Designing a nanobody against a DUF2489 domain-containing protein

How does a binder grip a surface where aromatic rings lie among acidic and basic side chains? Covering a ring shelters it from water, but covering a charge is costly unless a polar partner takes the water's place. This is the problem posed by a mostly helical site on our target, a DUF2489 domain-containing protein from Burkholderiales.

Target sequence: MNEREMTERRRLVELAHAMLDGKLSFLEGAVQVHAIKNRLIGIAERDPDFDAFLTIMSETDHLPLEAQRLLWAPEALARLEPEFKRTEEWAKSFAPQACRKLIARFDTVGGESDDA

Starting nanobody (VHH): QVQLAESGGGLVQPGGSLRLSCSASGGFLRNQVMGWYRQAPGKQRELVASIFIANPNLTNYADSVKGRFTISRDNVEKRVYLEMNNLKPEDTAVYYCNADTRSGEYWGQGTQVTVSS

The two are predicted to dock like this:
Amino acid sequence: MNEREMTERRRLVELAHAMLDGKLSFLEGAVQVHAIKNRLIGIAERDPDFDAFLTIMSETDHLPLEAQRLLWAPEALARLEPEFKRTEEWAKSFAPQACRKLIARFDTVGGESDDA
Amino acid sequence: QVQLAESGGGLVQPGGSLRLSCSASGGFLRNQVMGWYRQAPGKQRELVASIFIANPNLTNYADSVKGRFTISRDNVEKRVYLEMNNLKPEDTAVYYCNADTRSGEYWGQGTQVTVSS
């Protein structure tokens, strides 16, 4: 496994922890997880450990996130805030376990029995 | 548009078992989370267990029920089950089936579970 692959795996685990710790929303985290998935080698299109994050991302593609929010008028963002909160609560009901599965799969210290 | 009906509640002795069932007559949606909440008299409704319909390995359990309760789903019959084992008096409550989608929440009418000698 090359250094770029190891860096992507480490970042994935960091994102999962940040979401679990409440430092990163599940909505924002899902976008970043999906981007990392697309850079990893050997991940199936319908990988069960990533599918929940794809579901979150596809359900929220109409909502402005992070830098996109700067392109919206403040009153428009305020009108969307209840939908952001409701959607985050919906994601919270399943995404924490999905985060734990990512950590379990990708937080390895080496090529020991966990890979076998 | 999701209609929920619970069954399987009742009176049981401590250490006993019950199996709750919830039918979702509006069907299952890919973004749907289903689960069980419970409310004892004078207490707030609390999550017992939940399952993501699209990936049933994504489950959540309240700490108080881990190892005793199991949630599962049947995609063909559009049902969610809660198997409750080693029941304790503190499990006594009205149990509500819940379906949660990105755009809305739906609740069943509730079924009484009473654990008493």
């Amino acid at each position: 496994m090359n250094e770029r692959e190891m860096t992507e795996r480490r970042r994935l685990v960091e994102l999962a922890h940040a979401m679990l710790d409440g430092k990163l929303s599940f909505l924002e985290g899902a976008v970043q997880v999906h981007a990392i998935k697309n850079r990893l080698i050997g991940i199936a299109e319908r990988d069960p450990d990533f599918d929940a994050f794809l579901t979150i991302m596809s359900e929220t593609d109409h909502l402005p996130l992070e830098a996109q929010r700067l392109l919206w008028a403040p009153e428009a963002l305020a009108r969307l805030e209840p939908e952001f909160k409701r959607t985050e609560e919906w994601a919270k009901s399943f995404a924490p376990q999905a985060c734990r599965k990512l950590i379990a799969r990708f937080d390895t210290v080496g090529g020991e029995s966990d890979d076998a | 548009q999701v209609q929920l009906a619970e069954s399987g509640g009742g009176l049981v002795q401590p250490g006993g078992s019950l199996r709750l069932s919830c039918s979702a007559s509006g069907g299952f949606l890919r973004n749907q989370v289903m689960g069980w909440y419970r409310q004892a008299p004078g207490k707030q409704r609390e999550l017992v267990a939940s399952i993501f319909i699209a990936n049933p390995n994504l489950t959540n359990y309240a700490d108080s029920v881990k190892g005793r309760f199991t949630i599962s789903r049947d995609n063909v019959e559009k049902r969610v089950y809660l198997e409750m084992n080693n029941l304790k008096p503190e499990d006594t409550a009205v149990y509500y089936c819940n379906a949660d989608t990105r755009s809305g929440e739906y609740w069943g009418q509730g079924t009484q579970v009473t654990v008493s000698s």

Every structure and every effect on binding here is computed, not measured. Numbering runs sequentially along each chain, without an antibody scheme. Each mutant is compared with the parent sequence, the best design so far, and its substitutions are carried forward only if it improves on that parent.

1. Problem: Does F52L+L58Q+E105L strengthen or weaken the predicted complex? Solution: It weakens it greatly. In the parent's CDR2, F52 rests against target A52, T55 and F94, and L58 against target Q97, A98 and K101; binder E105 only grazes target R86. The mutant cannot be placed reliably. Losing a ring and making a leucine polar plausibly spoils the packing, though no substitution is tested alone.

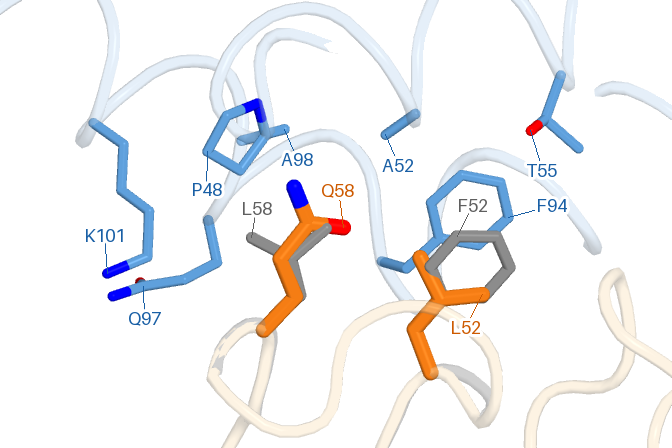
L58Q and F52L laid onto the parent's pose near target A52, F94 and A98, with old side chains gray, new ones orange and target residues blue. Here and below, any dashes link polar atoms that lie close in one sampled model; the description keeps to bonds found in a majority of the models.

2. Problem: Is R30L+N31F+V33H a gain-of-affinity combination? Solution: No, it reduces predicted affinity. In CDR1, R30 forms a salt bridge with target D51, N31 hydrogen-bonds to target E59 and W90, and V33 lies against target F94. The mutant's position is uncertain, but leucine and phenylalanine cannot reproduce polar side-chain bonds, which may explain the loss.

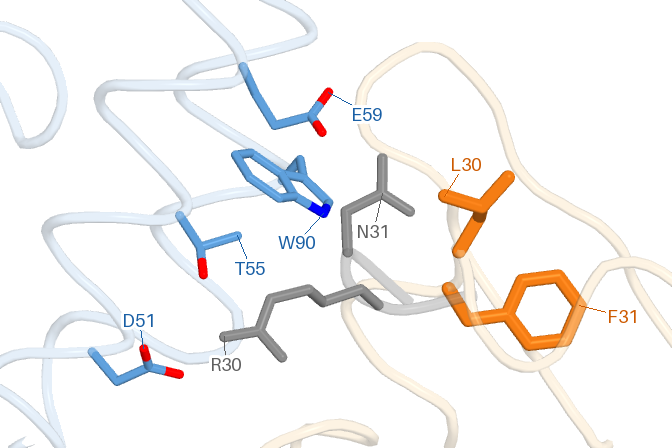
R30L and N31F overlaid on the parent's pose beside target D51, E59 and W90.

3. Problem: Weaker or stronger: the binder with T101L? Solution: Stronger, by prediction. Threonine and leucine at this CDR3 position both merely brush target W90, so the contacts do not explain the gain. T101L enters the parent sequence.

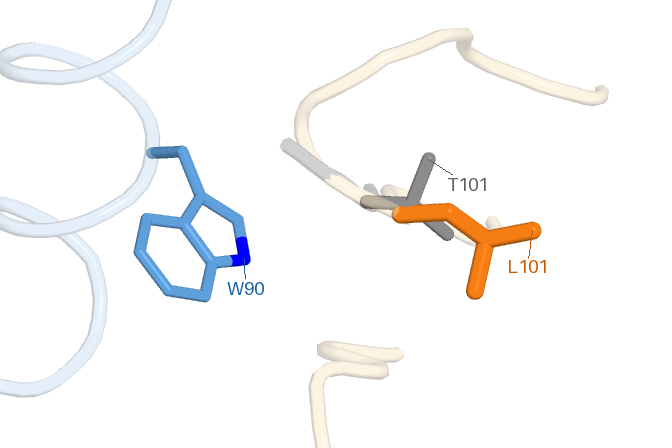
T101L beside target W90.

4. Problem: True or false: V33A+N55D+R102N binds less tightly than the parent sequence. Solution: True; predicted binding is far weaker. The parent's R102, in CDR3, bridges to target E59 and E83, hydrogen-bonds to T87 and lies against W90. Asparagine lacks its reach and charge. Binder V33's contact with target F94 and binder N55's bond to the target P48 backbone are also at risk, and no dependable model emerges to separate these effects.

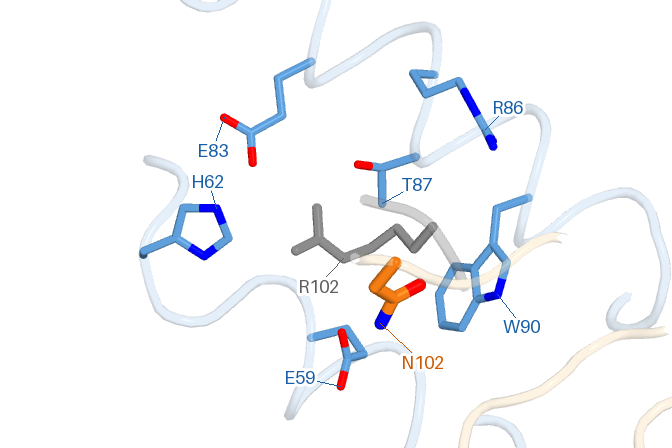
R102N on the parent's pose among target E59, E83, T87 and W90.

5. Problem: Does N31T+V33Y+T59I+R102K strengthen or weaken the complex? Solution: It is predicted to weaken it sharply, leaving no clear binding geometry. Lysine keeps binder R102's charge but loses the flat, multi-donor group suited to target E59 and E83. Binder N31's bond to target E59 may also suffer, and tyrosine may crowd target F94. Binder T59 has little contact to lose, just skimming target Q97.

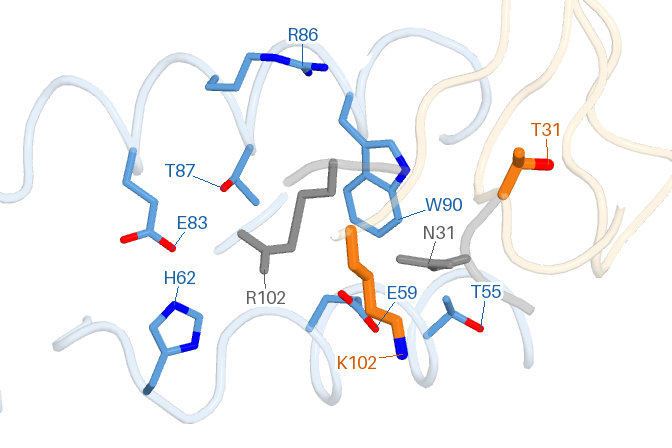
R102K and N31T superimposed on the parent's pose near target E59, E83 and W90.

6. Problem: Is R102P a gain-of-affinity substitution? Solution: No, predicted affinity falls steeply. This single change shows that R102 matters in this parent. Proline cannot form the salt bridges to target E59 and E83 or the side-chain hydrogen bond to T87, and it restricts the backbone. Either effect could explain why the mutant finds no settled placement.

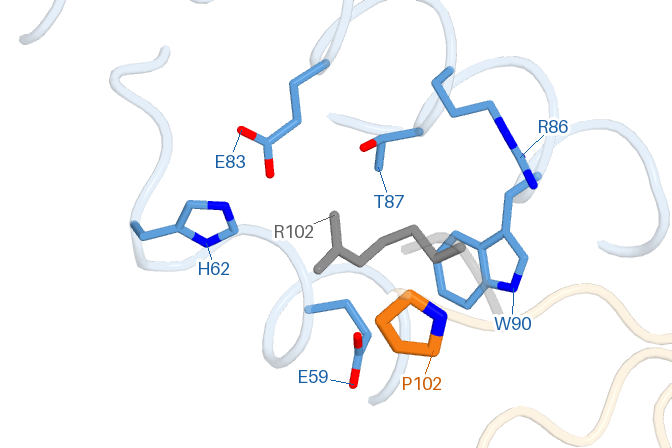
R102P laid onto the parent's pose among target E59, E83, T87 and W90.

7. Problem: Weaker or stronger: the binder with S50D+F52L+N55V+R102W? Solution: Much weaker in the prediction, with no trustworthy pose. In the parent, S50 and N55 hydrogen-bond to the target backbone at S93 and P48, respectively. Neither replacement offers a side-chain donor. The binder also gives up the F52 ring and R102's charge, so several causes are possible.

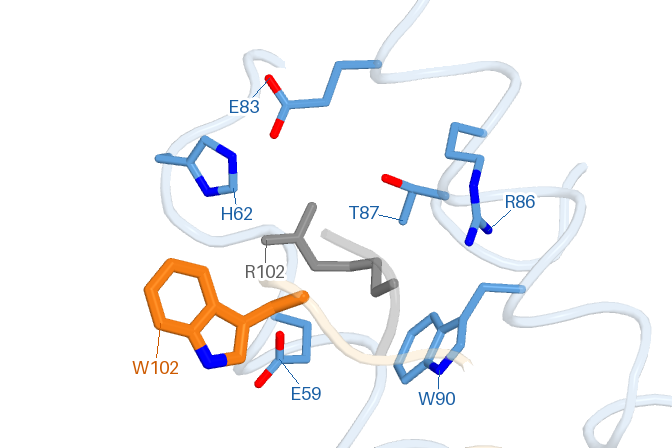
R102W overlaid on the parent's pose near target E59, E83 and W90.

8. Problem: True or false: R30E+N31Y+R102Q binds less tightly than the parent sequence. Solution: True, by a wide computed margin. In this parent, R30 sits near the like charge of target R46, so glutamate might seem helpful. But both binder partners of target E59, N31 and R102, change too, and removing positive charge near an acidic patch probably hurts. The mutant's own contacts remain unresolved.

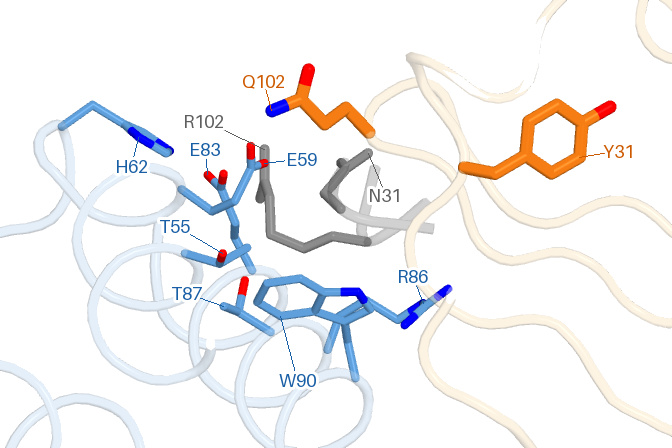
R102Q and N31Y on the parent's pose beside target E59, E83 and W90.

9. Problem: Does N55D+N57R+L101R+R102P strengthen or weaken the complex? Solution: It strengthens the modelled complex. Binder D55 loses the bond to the target P48 backbone, but R57 takes it over, pairs with target D49 and lies along target K101 despite their like charges; N57 hardly reached the target. Binder P102 keeps packing against target E59 and W90 without arginine's salt bridges, while R101 grazes target R86 and W90. R102P alone was very harmful, so its companions apparently compensate, perhaps through R57. All four are carried forward.

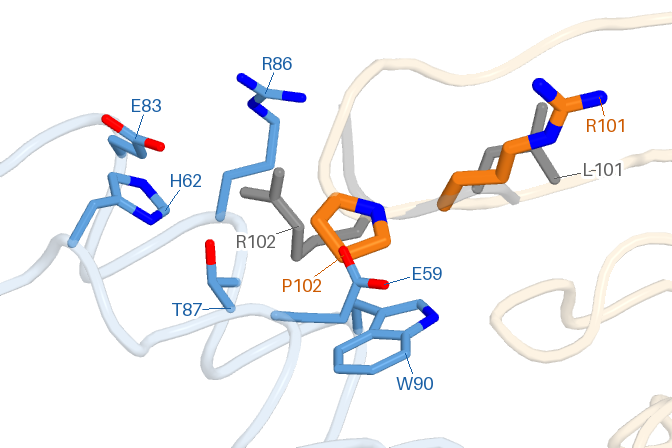
R102P and L101R with target E59, R86 and W90.

10. Problem: Is N31S+S50L+F52L+P102L a gain-of-affinity combination? Solution: No, computed affinity drops greatly. Binder S50 now scarcely meets target S93, but N31 and P102 both engage target E59 and W90, and F52 covers target A52, T55 and F94. Disturbing both patches may be why no convincing complex emerges.

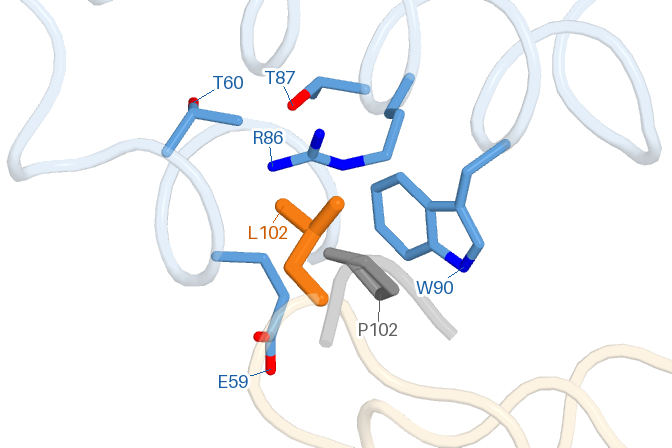
P102L near target E59, T87 and W90.

11. Problem: Weaker or stronger: the binder with N31A+Q32F+M34I? Solution: Far weaker, as modelled. Binder A31 still touches target E59 but loses the hydrogen bonds to E59 and W90. Binder positions 32 and 34 make no lasting contact before or after. Elsewhere, R101 gains a salt bridge to target E59 and P102 reaches target T87. The lost bonds or an altered CDR1 shape may outweigh these gains.

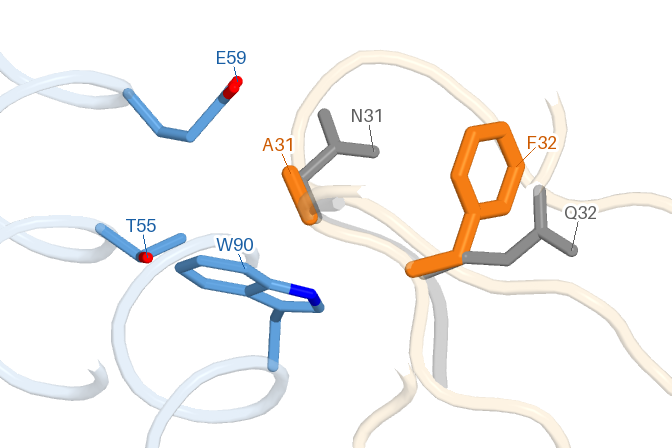
N31A and Q32F with target T55, E59 and W90.

12. Problem: True or false: N31A+M34I+S103R binds less tightly than the parent sequence. Solution: False; it is predicted to bind more tightly. Binder A31 again loses the hydrogen bond to target E59, but now keeps the backbone bond to W90. Binder R101 pairs with target E59, while binder T59 and N60 gain hydrogen bonds to target Q97 and S93. Binder I34 stays out of contact, and position 103 trades a glancing touch on target R86 for one on E59. The benefit therefore seems indirect, and all three substitutions are kept.

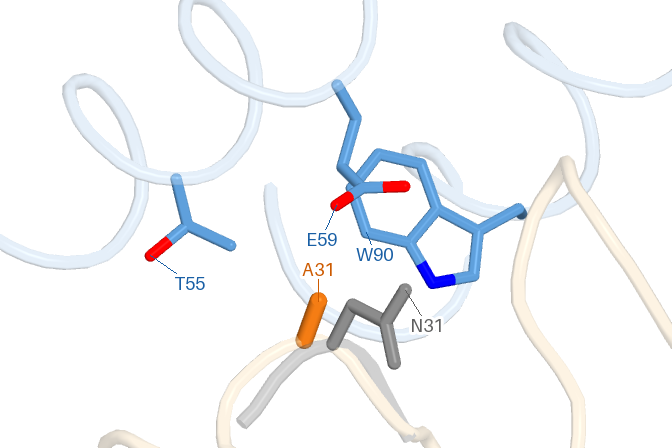
N31A beside target T55, E59 and W90.

13. Problem: Does L29S+Q32F+E105N strengthen or weaken the complex? Solution: It strengthens it, according to the prediction. Binder positions 29 and 32 have no stable target contact in either form, and 105 loses its faint touch on target R86, so the contacts offer no explanation. Q32F also appeared in mutant 11, a reminder that a group's result is no verdict on each member. This becomes the parent sequence.

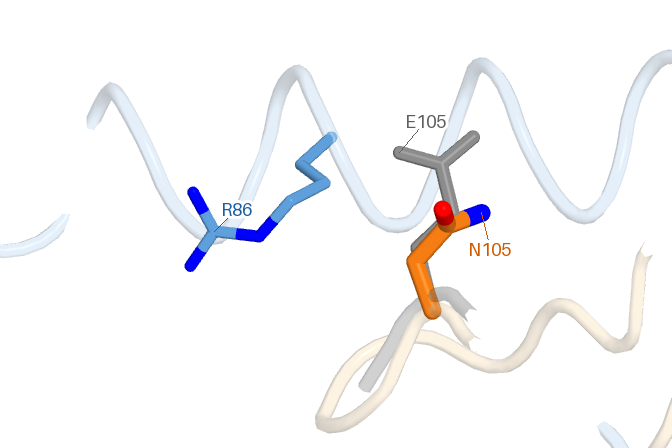
E105N with target R86.

14. Problem: Is R57G+R101M+P102Y+R103L a gain-of-affinity combination? Solution: No, expected affinity is much lower, and the binder's placement becomes uncertain. The salt bridges from R57 to target D49 and from R101 to target E59 become impossible, while tyrosine may not fit proline's place against target E59, T87 and W90. Binder R103, which only skims target H62, has less contact to lose.

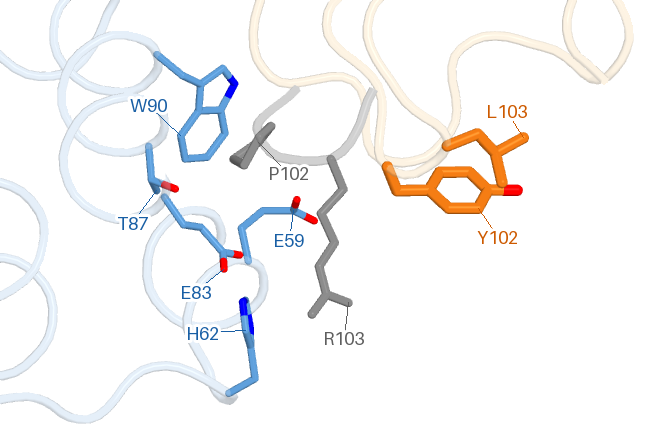
P102Y and R103L laid onto the parent's pose near target E59, H62 and W90.

15. Problem: Weaker or stronger: the binder with R57K? Solution: Weaker, by prediction. Lysine keeps the charge but abandons target P48, D49 and K101, and only brushes Q97. Binder D55 gains a salt bridge to target K101, while binder L58 loses its packing there. Arginine's reach and multiple hydrogen-bond donors appear to matter beyond its charge.

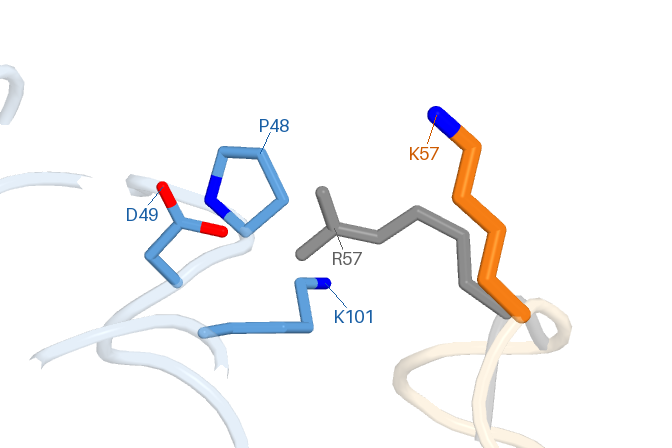
R57K with target P48, D49 and K101.

16. Problem: True or false: the P102V mutant binds less tightly than the parent sequence. Solution: True, its computed binding is weaker. Valine still lies against target T87 and W90, but loses the packing on E59 and the backbone hydrogen bond to R86. In this version of CDR3, proline's ring probably holds the backbone in a shape that allows both.

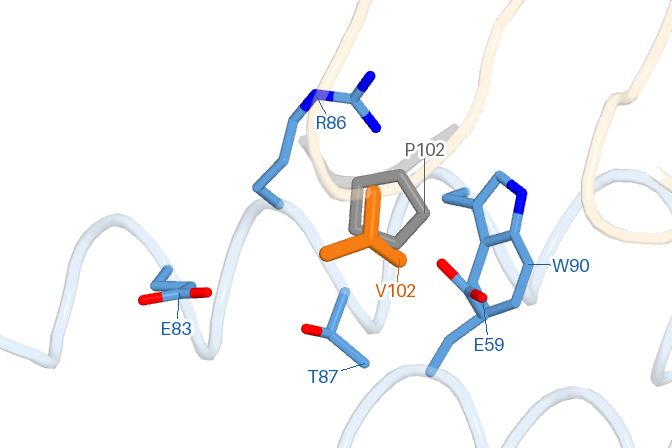
P102V among target E59, R86, T87 and W90.

17. Problem: Does A54G+R57M+R103K strengthen or weaken the complex? Solution: It weakens the predicted complex greatly. Methionine retains none of R57's contacts with target P48, D49 and K101, and glycine loses alanine's light touch on target D51 and T55. Binder K103 only grazes target E59 and R86, though V33 gains packing on target W90. Given mutant 15, losing R57 probably contributes, but its share is not isolated.

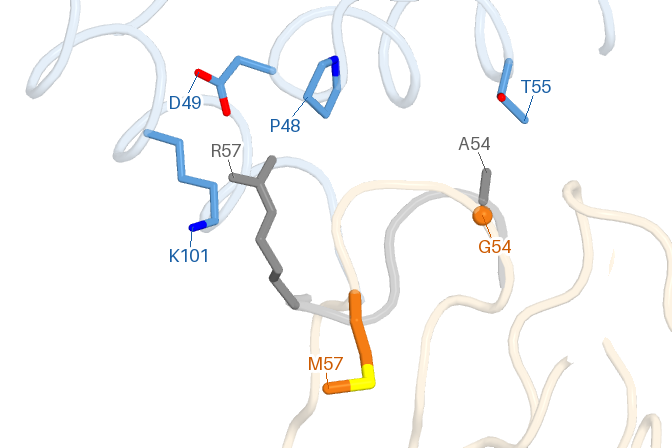
R57M and A54G with target P48, D49, T55 and K101.

The best design overall is mutant 13, which is predicted to bind far better than the starting nanobody. It carries L29S+N31A+Q32F+M34I+N55D+N57R+T101R+R102P+S103R+E105N.

Final sequence: QVQLAESGGGLVQPGGSLRLSCSASGGFSRAFVIGWYRQAPGKQRELVASIFIADPRLTNYADSVKGRFTISRDNVEKRVYLEMNNLKPEDTAVYYCNADRPRGNYWGQGTQVTVSS

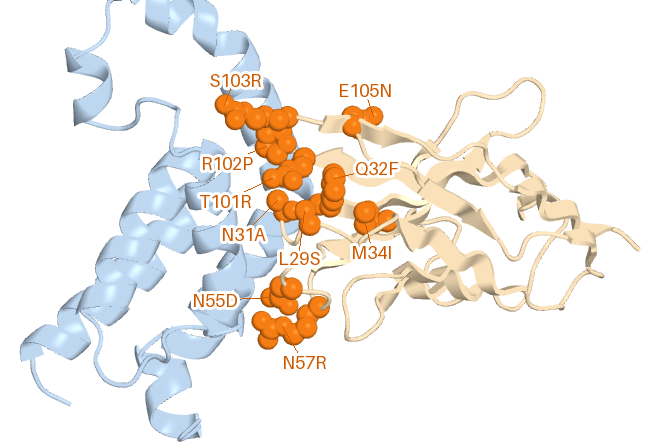
The final complex, with the target pale blue, the binder pale orange and side chains that differ from the start as orange spheres.

What, then, does this target want? The predictions favor nonpolar side chains around target F94, supplied by binder V33, F52 and L58. Every mutant that changes one of them fares worse, although always alongside other substitutions. Beside this patch they favor arginine at binder position 57, reaching target P48 and D49, with binder T59 and N60 hydrogen-bonding to the target helix bearing S93 and Q97.

The target's other acids are also met by positive charge: binder R30 pairs with target D51, and R101 with target E59. A small residue at binder position 31 suffices in the designs that keep its backbone bond to target W90. Proline at 102 fits against target E59, T87 and W90, but is favored only in the remodelled binder; in the earlier loop, arginine is much preferred.

The predictions argue against replacing R57, even with lysine, against stripping out the arginines that face target acids without compensation, and against exchanging the established P102 for valine. More tentatively, they discourage shrinking the nonpolar patch or making it polar. Judge each substitution in the sequence that will carry it.